Engineer: The target is the GCN5-related N-acetyltransferase from Pyrolobus fumarii.

Target sequence: MLRVKLLTGRHCCEHLIVTELREEHLREAYIVEVESFERPYPWEYFRFIAALSSGYSLIAICNGKIAGFVMAVPYEGGLAHIANMAVTPEYRRCKVGSALLSSIEYLLENNGFSLVFLETWVSNHAARRFYEAHGYRAIRIIPGYYEWGEAAVVYVKLLRQGIIGRDVPVLSGSL

Starting minibinder: QENIIYRIFLYLYKFNLKFLKKFAEKAEKSDGEDKKFWKKFYDRAKKIQKEFKNELKENGFPFPI

A model of the two together, with the target as the first chain:
Amino acid sequence: MLRVKLLTGRHCCEHLIVTELREEHLREAYIVEVESFERPYPWEYFRFIAALSSGYSLIAICNGKIAGFVMAVPYEGGLAHIANMAVTPEYRRCKVGSALLSSIEYLLENNGFSLVFLETWVSNHAARRFYEAHGYRAIRIIPGYYEWGEAAVVYVKLLRQGIIGRDVPVLSGSL
Amino acid sequence: QENIIYRIFLYLYKFNLKFLKKFAEKAEKSDGEDKKFWKKFYDRAKKIQKEFKNELKENGFPFPI
Repeated sequence: MLRVKLLTGRHCCEHLIVTELREEHLREAYIVEVESFERPYPWEYFRFIAALSSGYSLIAICNGKIAGFVMAVPYEGGLAHIANMAVTPEYRRCKVGSALLSSIEYLLENNGFSLVFLETWVSNHAARRFYEAHGYRAIRIIPGYYEWGEAAVVYVKLLRQGIIGRDVPVLSGSL
Repeated sequence: QENIIYRIFLYLYKFNLKFLKKFAEKAEKSDGEDKKFWKKFYDRAKKIQKEFKNELKENGFPFPI
């Protein structure tokens, strides 16, 4: 179980906990989905993504309430897909998103994943700035991806396989 | 790099196929407005599946920059 403490500003959560998203959290996490998106996933779609991301889903808890979540779906060859991520509007600009993203990347890296990708709509400038600030790079556009007709931008990040980052085979390995 | 983009779209194709199967199951087991709801999601997922398939097959082949 991954736990992260974050120091936040005076208008933010003072005690942020990042931990595993479990079945008992799903309904409260879905409230964050509904609050965070103009077009939230239907409940059963949200649950289905959560099931596919079992073992690689996290929640951020602030003052006893779920403030955000991230769901990563593992795939062969060390590839992982961040299929859903949200932070409640109340706690945006409080590093909750950064804590969630850093925590899921750490979990994935420790479990042998080396490549993470996600997609968002091209006009989602806030999310795009956020992922770019965290080392994600845009690599592809998918026209007409979203139900309102907007294109998606695909972002990727290569996770480090060692602290030093050399190409020495002895230093490469899984955790 | 070319491998990375191709791997991502192969994943997206397979991932979306799981949703197509799920939505078809839900629609089959539903009636009335619930059936219409799931069928709508199925039709959307099917359209997106075409986009992924085209990306894998034709001039949309993954290119590294």

Analyst: All structures and the effects of all edits are computed predictions, not measurements.

Engineer: The first step is R44N, in the binder's second helix. That arginine hydrogen-bonds to the backbone of target G144, Y145 and Y146 and rests against E147. What does asparagine do?

Analyst: Predicted affinity is about the same, so the starting sequence remains the working design. N44 keeps only the contact with target E147, while binder K47 gains a hydrogen bond to the backbone of target G144, which may offset the loss.

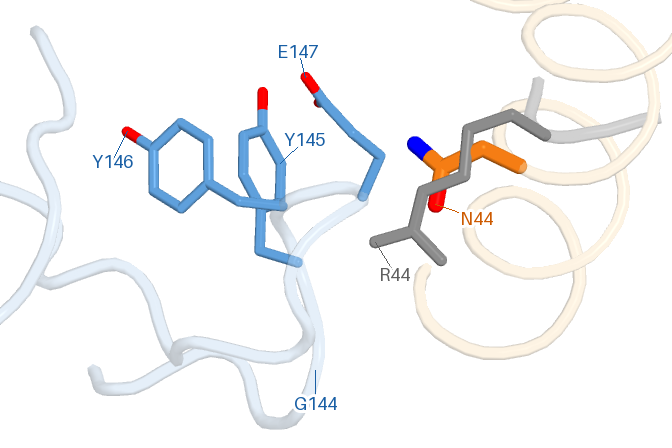
R44N beside target G144, Y145, Y146 and E147, with the old side chain in gray, the new one in orange and target residues in blue. Here and below, any dashes link polar atoms that lie close in one sampled model; the text follows the consensus of the predictions, so the two can differ.

Engineer: What about E55D, in the same helix? The glutamate forms a salt bridge with target R140.

Analyst: This is expected to be a weaker binder, and the edit is dropped. D55 has no steady target contact, and binder I48 loses touch with target Y145. Aspartate keeps the charge but is one carbon shorter, probably too short to reach R140.

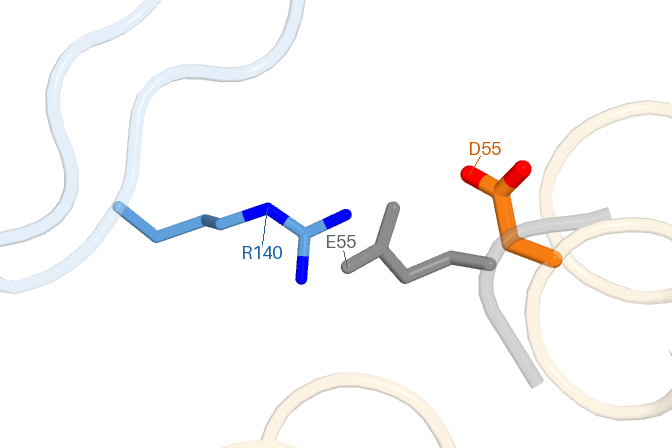
E55D near target R140.

Engineer: P62T changes a binder loop residue that makes no consistent contact with the target. Does it register?

Analyst: Predicted affinity hardly moves, and proline stays. Threonine does not engage the target either.

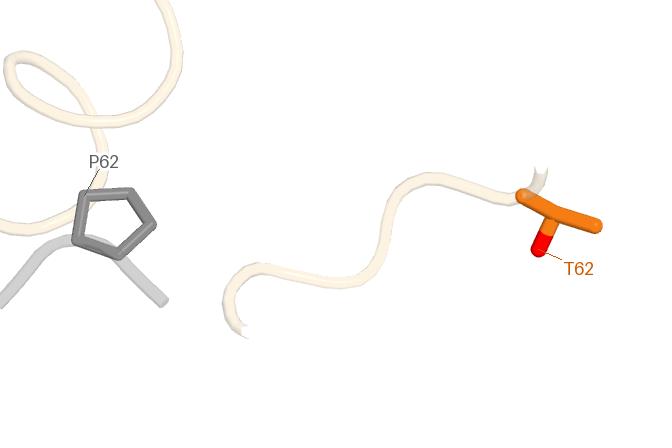
P62T, with the old binder laid onto the new pose and no target residue close enough to draw.

Engineer: In the binder's first helix, I8 sits against target F117. How does I8E fare?

Analyst: Predicted affinity is far lower, so I8 is retained. The variant cannot be placed reliably on the target, leaving no new contacts to read. A likely cause is the cost of taking a charged group out of water and pressing it against a hydrophobic patch.

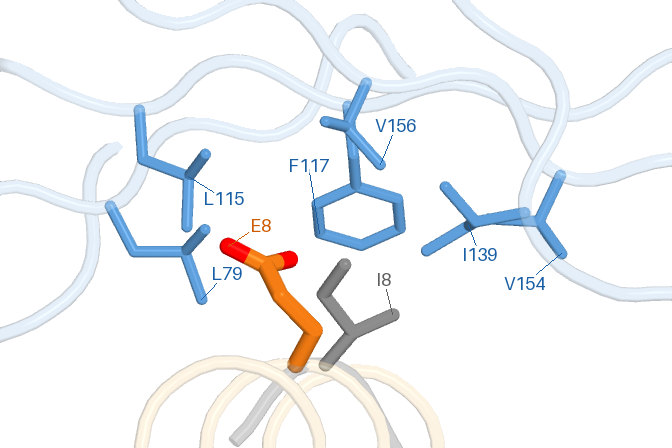
I8E laid onto the earlier design's pose, among target L79, L115, F117, I139, V154 and V156.

Engineer: This step pairs Q1M, at the binder's N-terminus, with N59L in the second helix. Neither original residue holds a target contact. What happens?

Analyst: The pair leaves predicted affinity essentially unchanged and is not carried forward. M1 reaches target I139, while L59 finds no partner. A contact at a flexible chain end may be worth little.

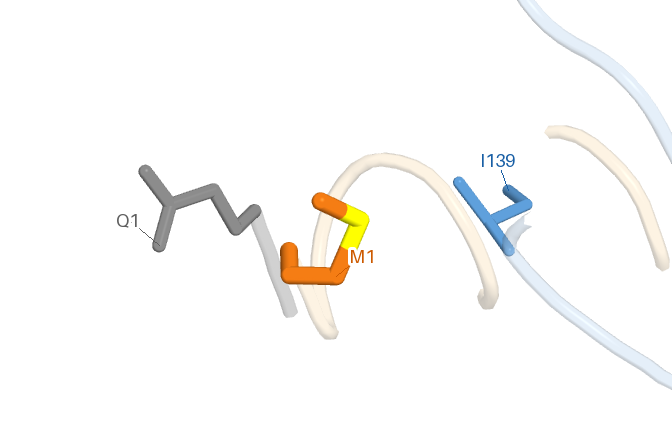
Q1M beside target I139.

Engineer: Now F19R with I48R. F19, in the first helix, lies against target Y45, F48, I49 and L52. The binder's I48, in the second, touches target Y145.

Analyst: Predicted affinity is higher, and both edits enter the working design. R19 lies against target Y45 and hydrogen-bonds to it, while R48 rests on target Y145 and bonds to its backbone. Binder F15 also gains target I49, though binder K18 leaves target F48. Arginine may suit these tyrosines because it offers both a long surface for packing and hydrogen-bond donors. Since the edits come together, neither can take the credit alone.

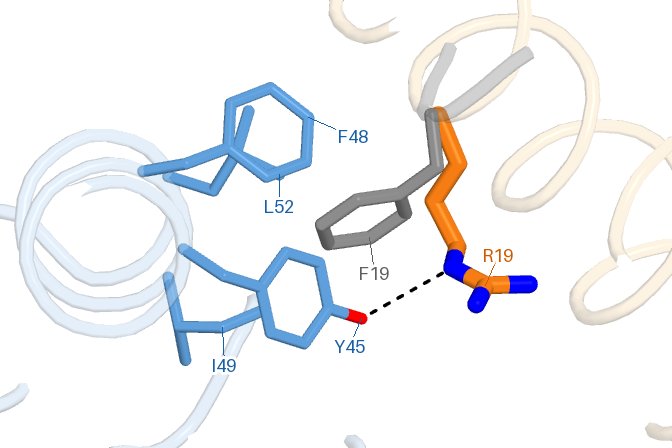
F19R with target Y45, F48, I49 and L52.

Engineer: Binder R7 hydrogen-bonds to the backbone of target G77. What does R7M do?

Analyst: It is expected to bind about as well, and the working design keeps R7. Methionine gives up the hydrogen bond and leans on target L79, perhaps an even trade.

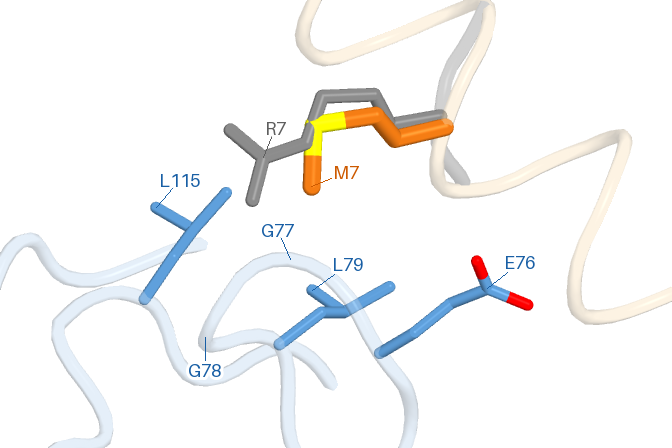
R7M near target E76, G77, G78, L79 and L115.

Engineer: How about F41D together with E55D? Both sit in the second helix, where F41 touches target P42 and E55 pairs with target R140.

Analyst: There is little change in predicted affinity, and neither edit is adopted. D41 ends up near the like-charged target E147, and D55 loses the salt bridge. Both look unfavorable, and E55D alone lowers predicted affinity in the starting design, so the contacts do not explain this result.

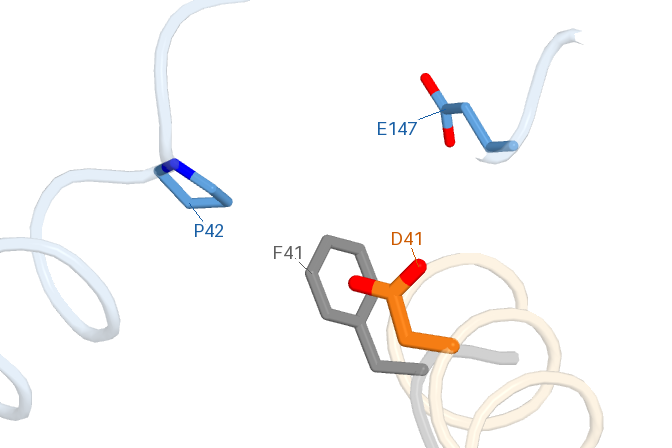
F41D with target P42 and E147.

Engineer: F9, in the first helix, lies across target R140 and I142. What comes of F9L?

Analyst: Predicted affinity holds roughly level, and F9 stays. Leucine keeps neither contact, which suggests that the ring's packing here contributes little.

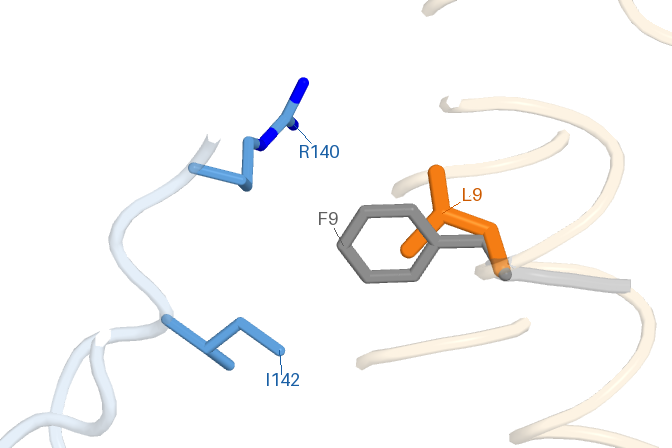
F9L beside target R140 and I142.

Engineer: Nearby, binder Y11 nestles among target V73, Y75, L79, H81 and F117 and hydrogen-bonds to H81. What is the effect of Y11D?

Analyst: The variant is expected to be a much weaker binder and is set aside. D11 still touches target Y75, L79 and F117 but loses V73 and H81. Binder K14 also loses its packing against target Y75 and a salt bridge with E76. Aspartate probably leaves this site underfilled while bringing a charge into largely nonpolar surroundings.

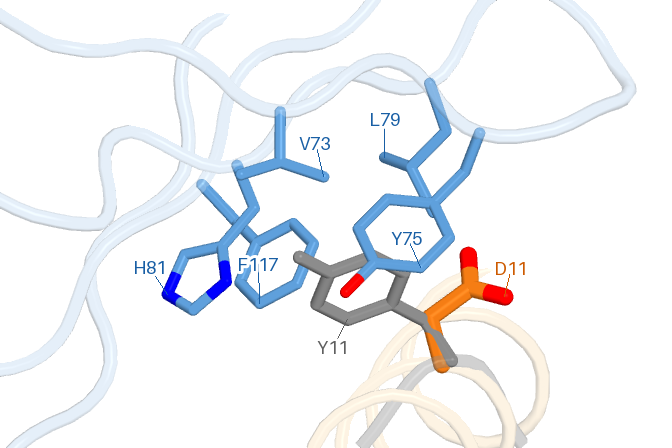
Y11D among target V73, Y75, L79, H81 and F117.

Engineer: In the working design, I8 contacts target F117 and V154. What about I8V?

Analyst: Predicted affinity is comparable, so isoleucine remains. Valine keeps F117 and loses V154. A slightly smaller side chain seems acceptable here if it is still hydrophobic.

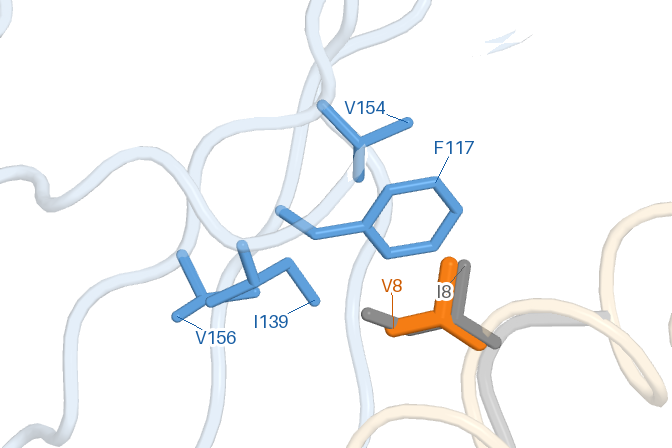
I8V with target F117, I139, V154 and V156.

Engineer: R19Y replaces the arginine that lies against target Y45 and hydrogen-bonds to it. How does tyrosine compare?

Analyst: It gives lower predicted affinity, and R19 is kept. Y19 touches target Y45 and F48 but makes no hydrogen bond, and binder R44 loses a salt bridge with target E147. Together with the earlier replacement of phenylalanine, this suggests that arginine's polar contact suits the position better than aromatic packing.

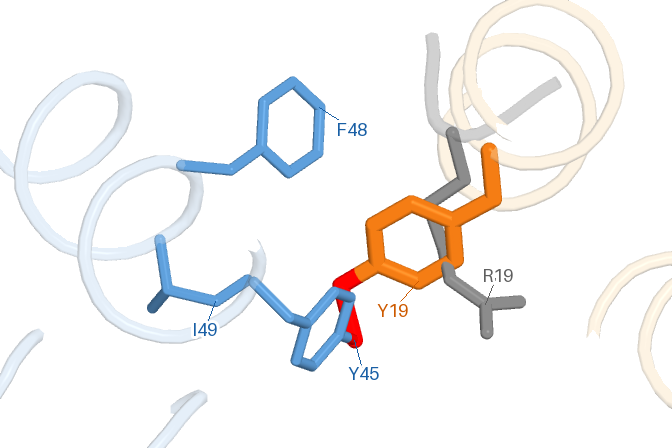
R19Y beside target Y45, F48 and I49.

Engineer: Binder I5, early in the first helix, rests against target R140. What does I5K do?

Analyst: No clear difference appears in predicted affinity, and the working design stands. K5 puts a positive charge near R140, but a flexible lysine may let water screen the repulsion.

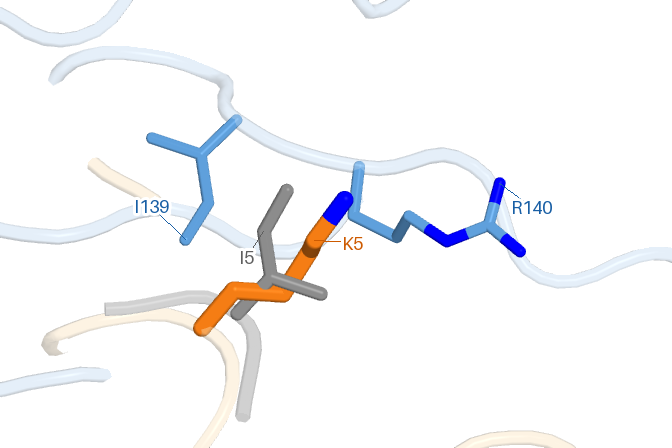
I5K near target I139 and R140.

Engineer: And F9V, at the phenylalanine that covers target R140 and I142?

Analyst: Expected binding is much the same, so the edit is not taken up. V9 has no lasting target contact, and binder I5 and R44 lose interactions with target R140 and E147, respectively. As with leucine, the ring appears dispensable.

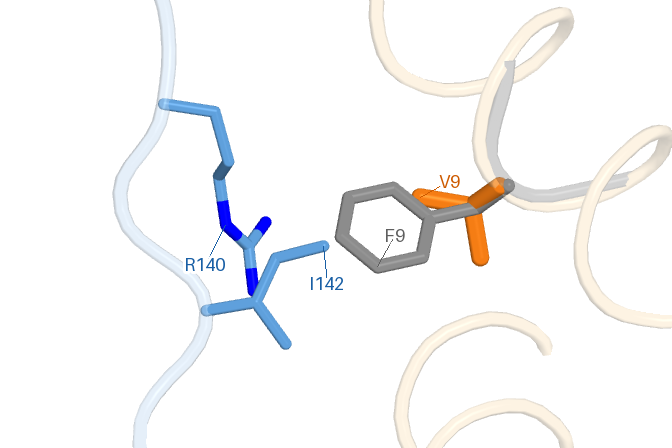
F9V with target R140 and I142.

Engineer: I8S puts serine where isoleucine meets target F117 and V154. How does that turn out?

Analyst: A far weaker binder is expected, and I8 stays. No dependable bound arrangement emerges. Serine is uncharged, so charge alone cannot account for this position's sensitivity. With valine tolerated and both glutamate and serine costly, the likely requirement is nonpolar packing against F117.

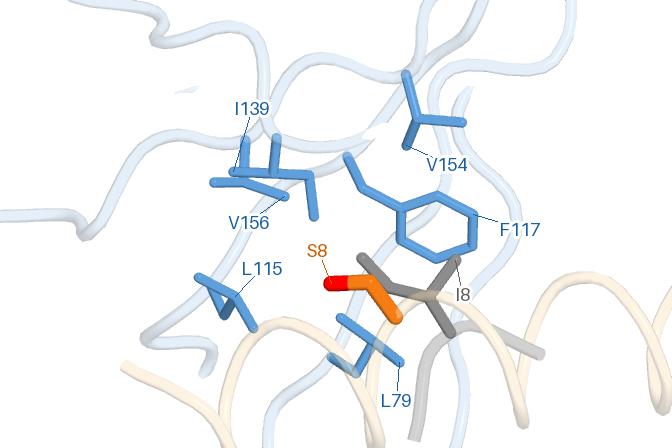
I8S laid onto the earlier design's pose, among target L79, L115, F117, I139, V154 and V156.

Engineer: What about Y11L? The tyrosine contacts target V73, Y75, L79 and F117, along with its hydrogen-bond partner H81.

Analyst: Predicted affinity is much lower, so tyrosine is retained. Like aspartate, leucine keeps Y75, L79 and F117 but misses V73 and H81, and binder K14 again loses target Y75 and E76. Hydrophobicity alone seems insufficient. The site probably needs the ring's reach, its hydroxyl or both, which these variants cannot separate.

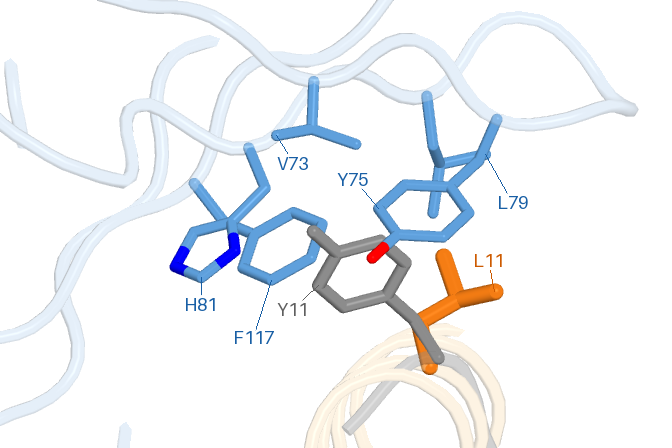
Y11L among target V73, Y75, L79, H81 and F117.

Engineer: E51, in the binder's second helix, has no steady partner on the target. What does E51I do?

Analyst: It is expected to be a stronger binder, and the edit joins the working design. I51 only grazes the target loop at I142, P143, G144 and Y145, and binder I5 loses contact with target R140. Replacing a charge with a nonpolar group beside that loop may help, though such light contacts do not fully explain the gain.

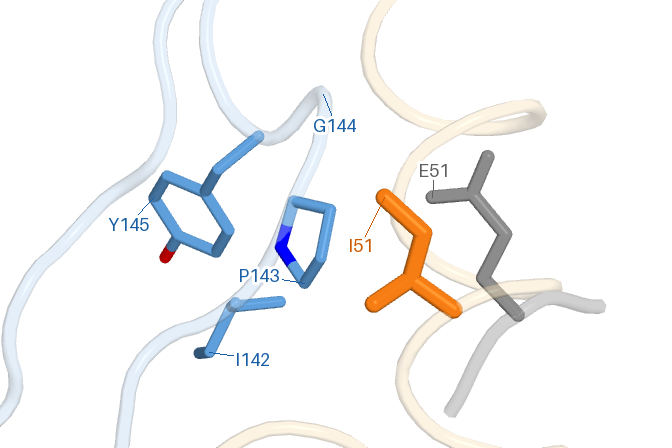
E51I beside target I142, P143, G144 and Y145.

Engineer: Which design comes out best overall?

Analyst: The one carrying F19R, I48R and E51I. Its predicted affinity is higher than the starting design's, and its interface is modelled with confidence.

Final sequence: QENIIYRIFLYLYKFNLKRLKKFAEKAEKSDGEDKKFWKKFYDRAKKRQKIFKNELKENGFPFPI

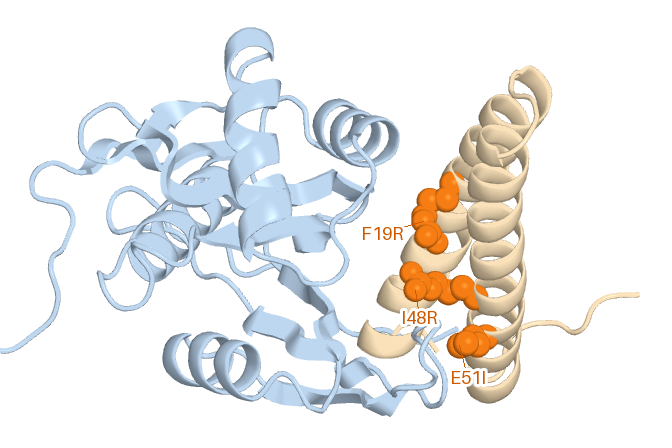
The whole final complex, with the target in pale blue, the binder in pale orange and the side chains changed by F19R, I48R and E51I as orange spheres.

Engineer: What does this target want from a binder?

Analyst: The predictions favor two anchors on the binder's first helix, both facing the target's strands. Position 8 needs a hydrophobic side chain, isoleucine or valine, against target F117. Position 11 does best with tyrosine, which reaches target V73 and hydrogen-bonds to H81.

Around those anchors, they favor the pair of arginines at binder positions 19 and 48, against target Y45 and Y145, and isoleucine at 51, beside the target's I142 to Y145 loop. Glutamate is the safer choice at 55 for reaching target R140, although its value seems to depend on the rest of the binder. Binder positions 5, 7, 9 and 44 tolerate the substitutions tried despite touching the target.

Above all, the predictions argue against a polar or charged residue at position 8 and a shorter, nonaromatic one at 11. Less strongly, they disfavor trading the arginine at 19 for an aromatic ring.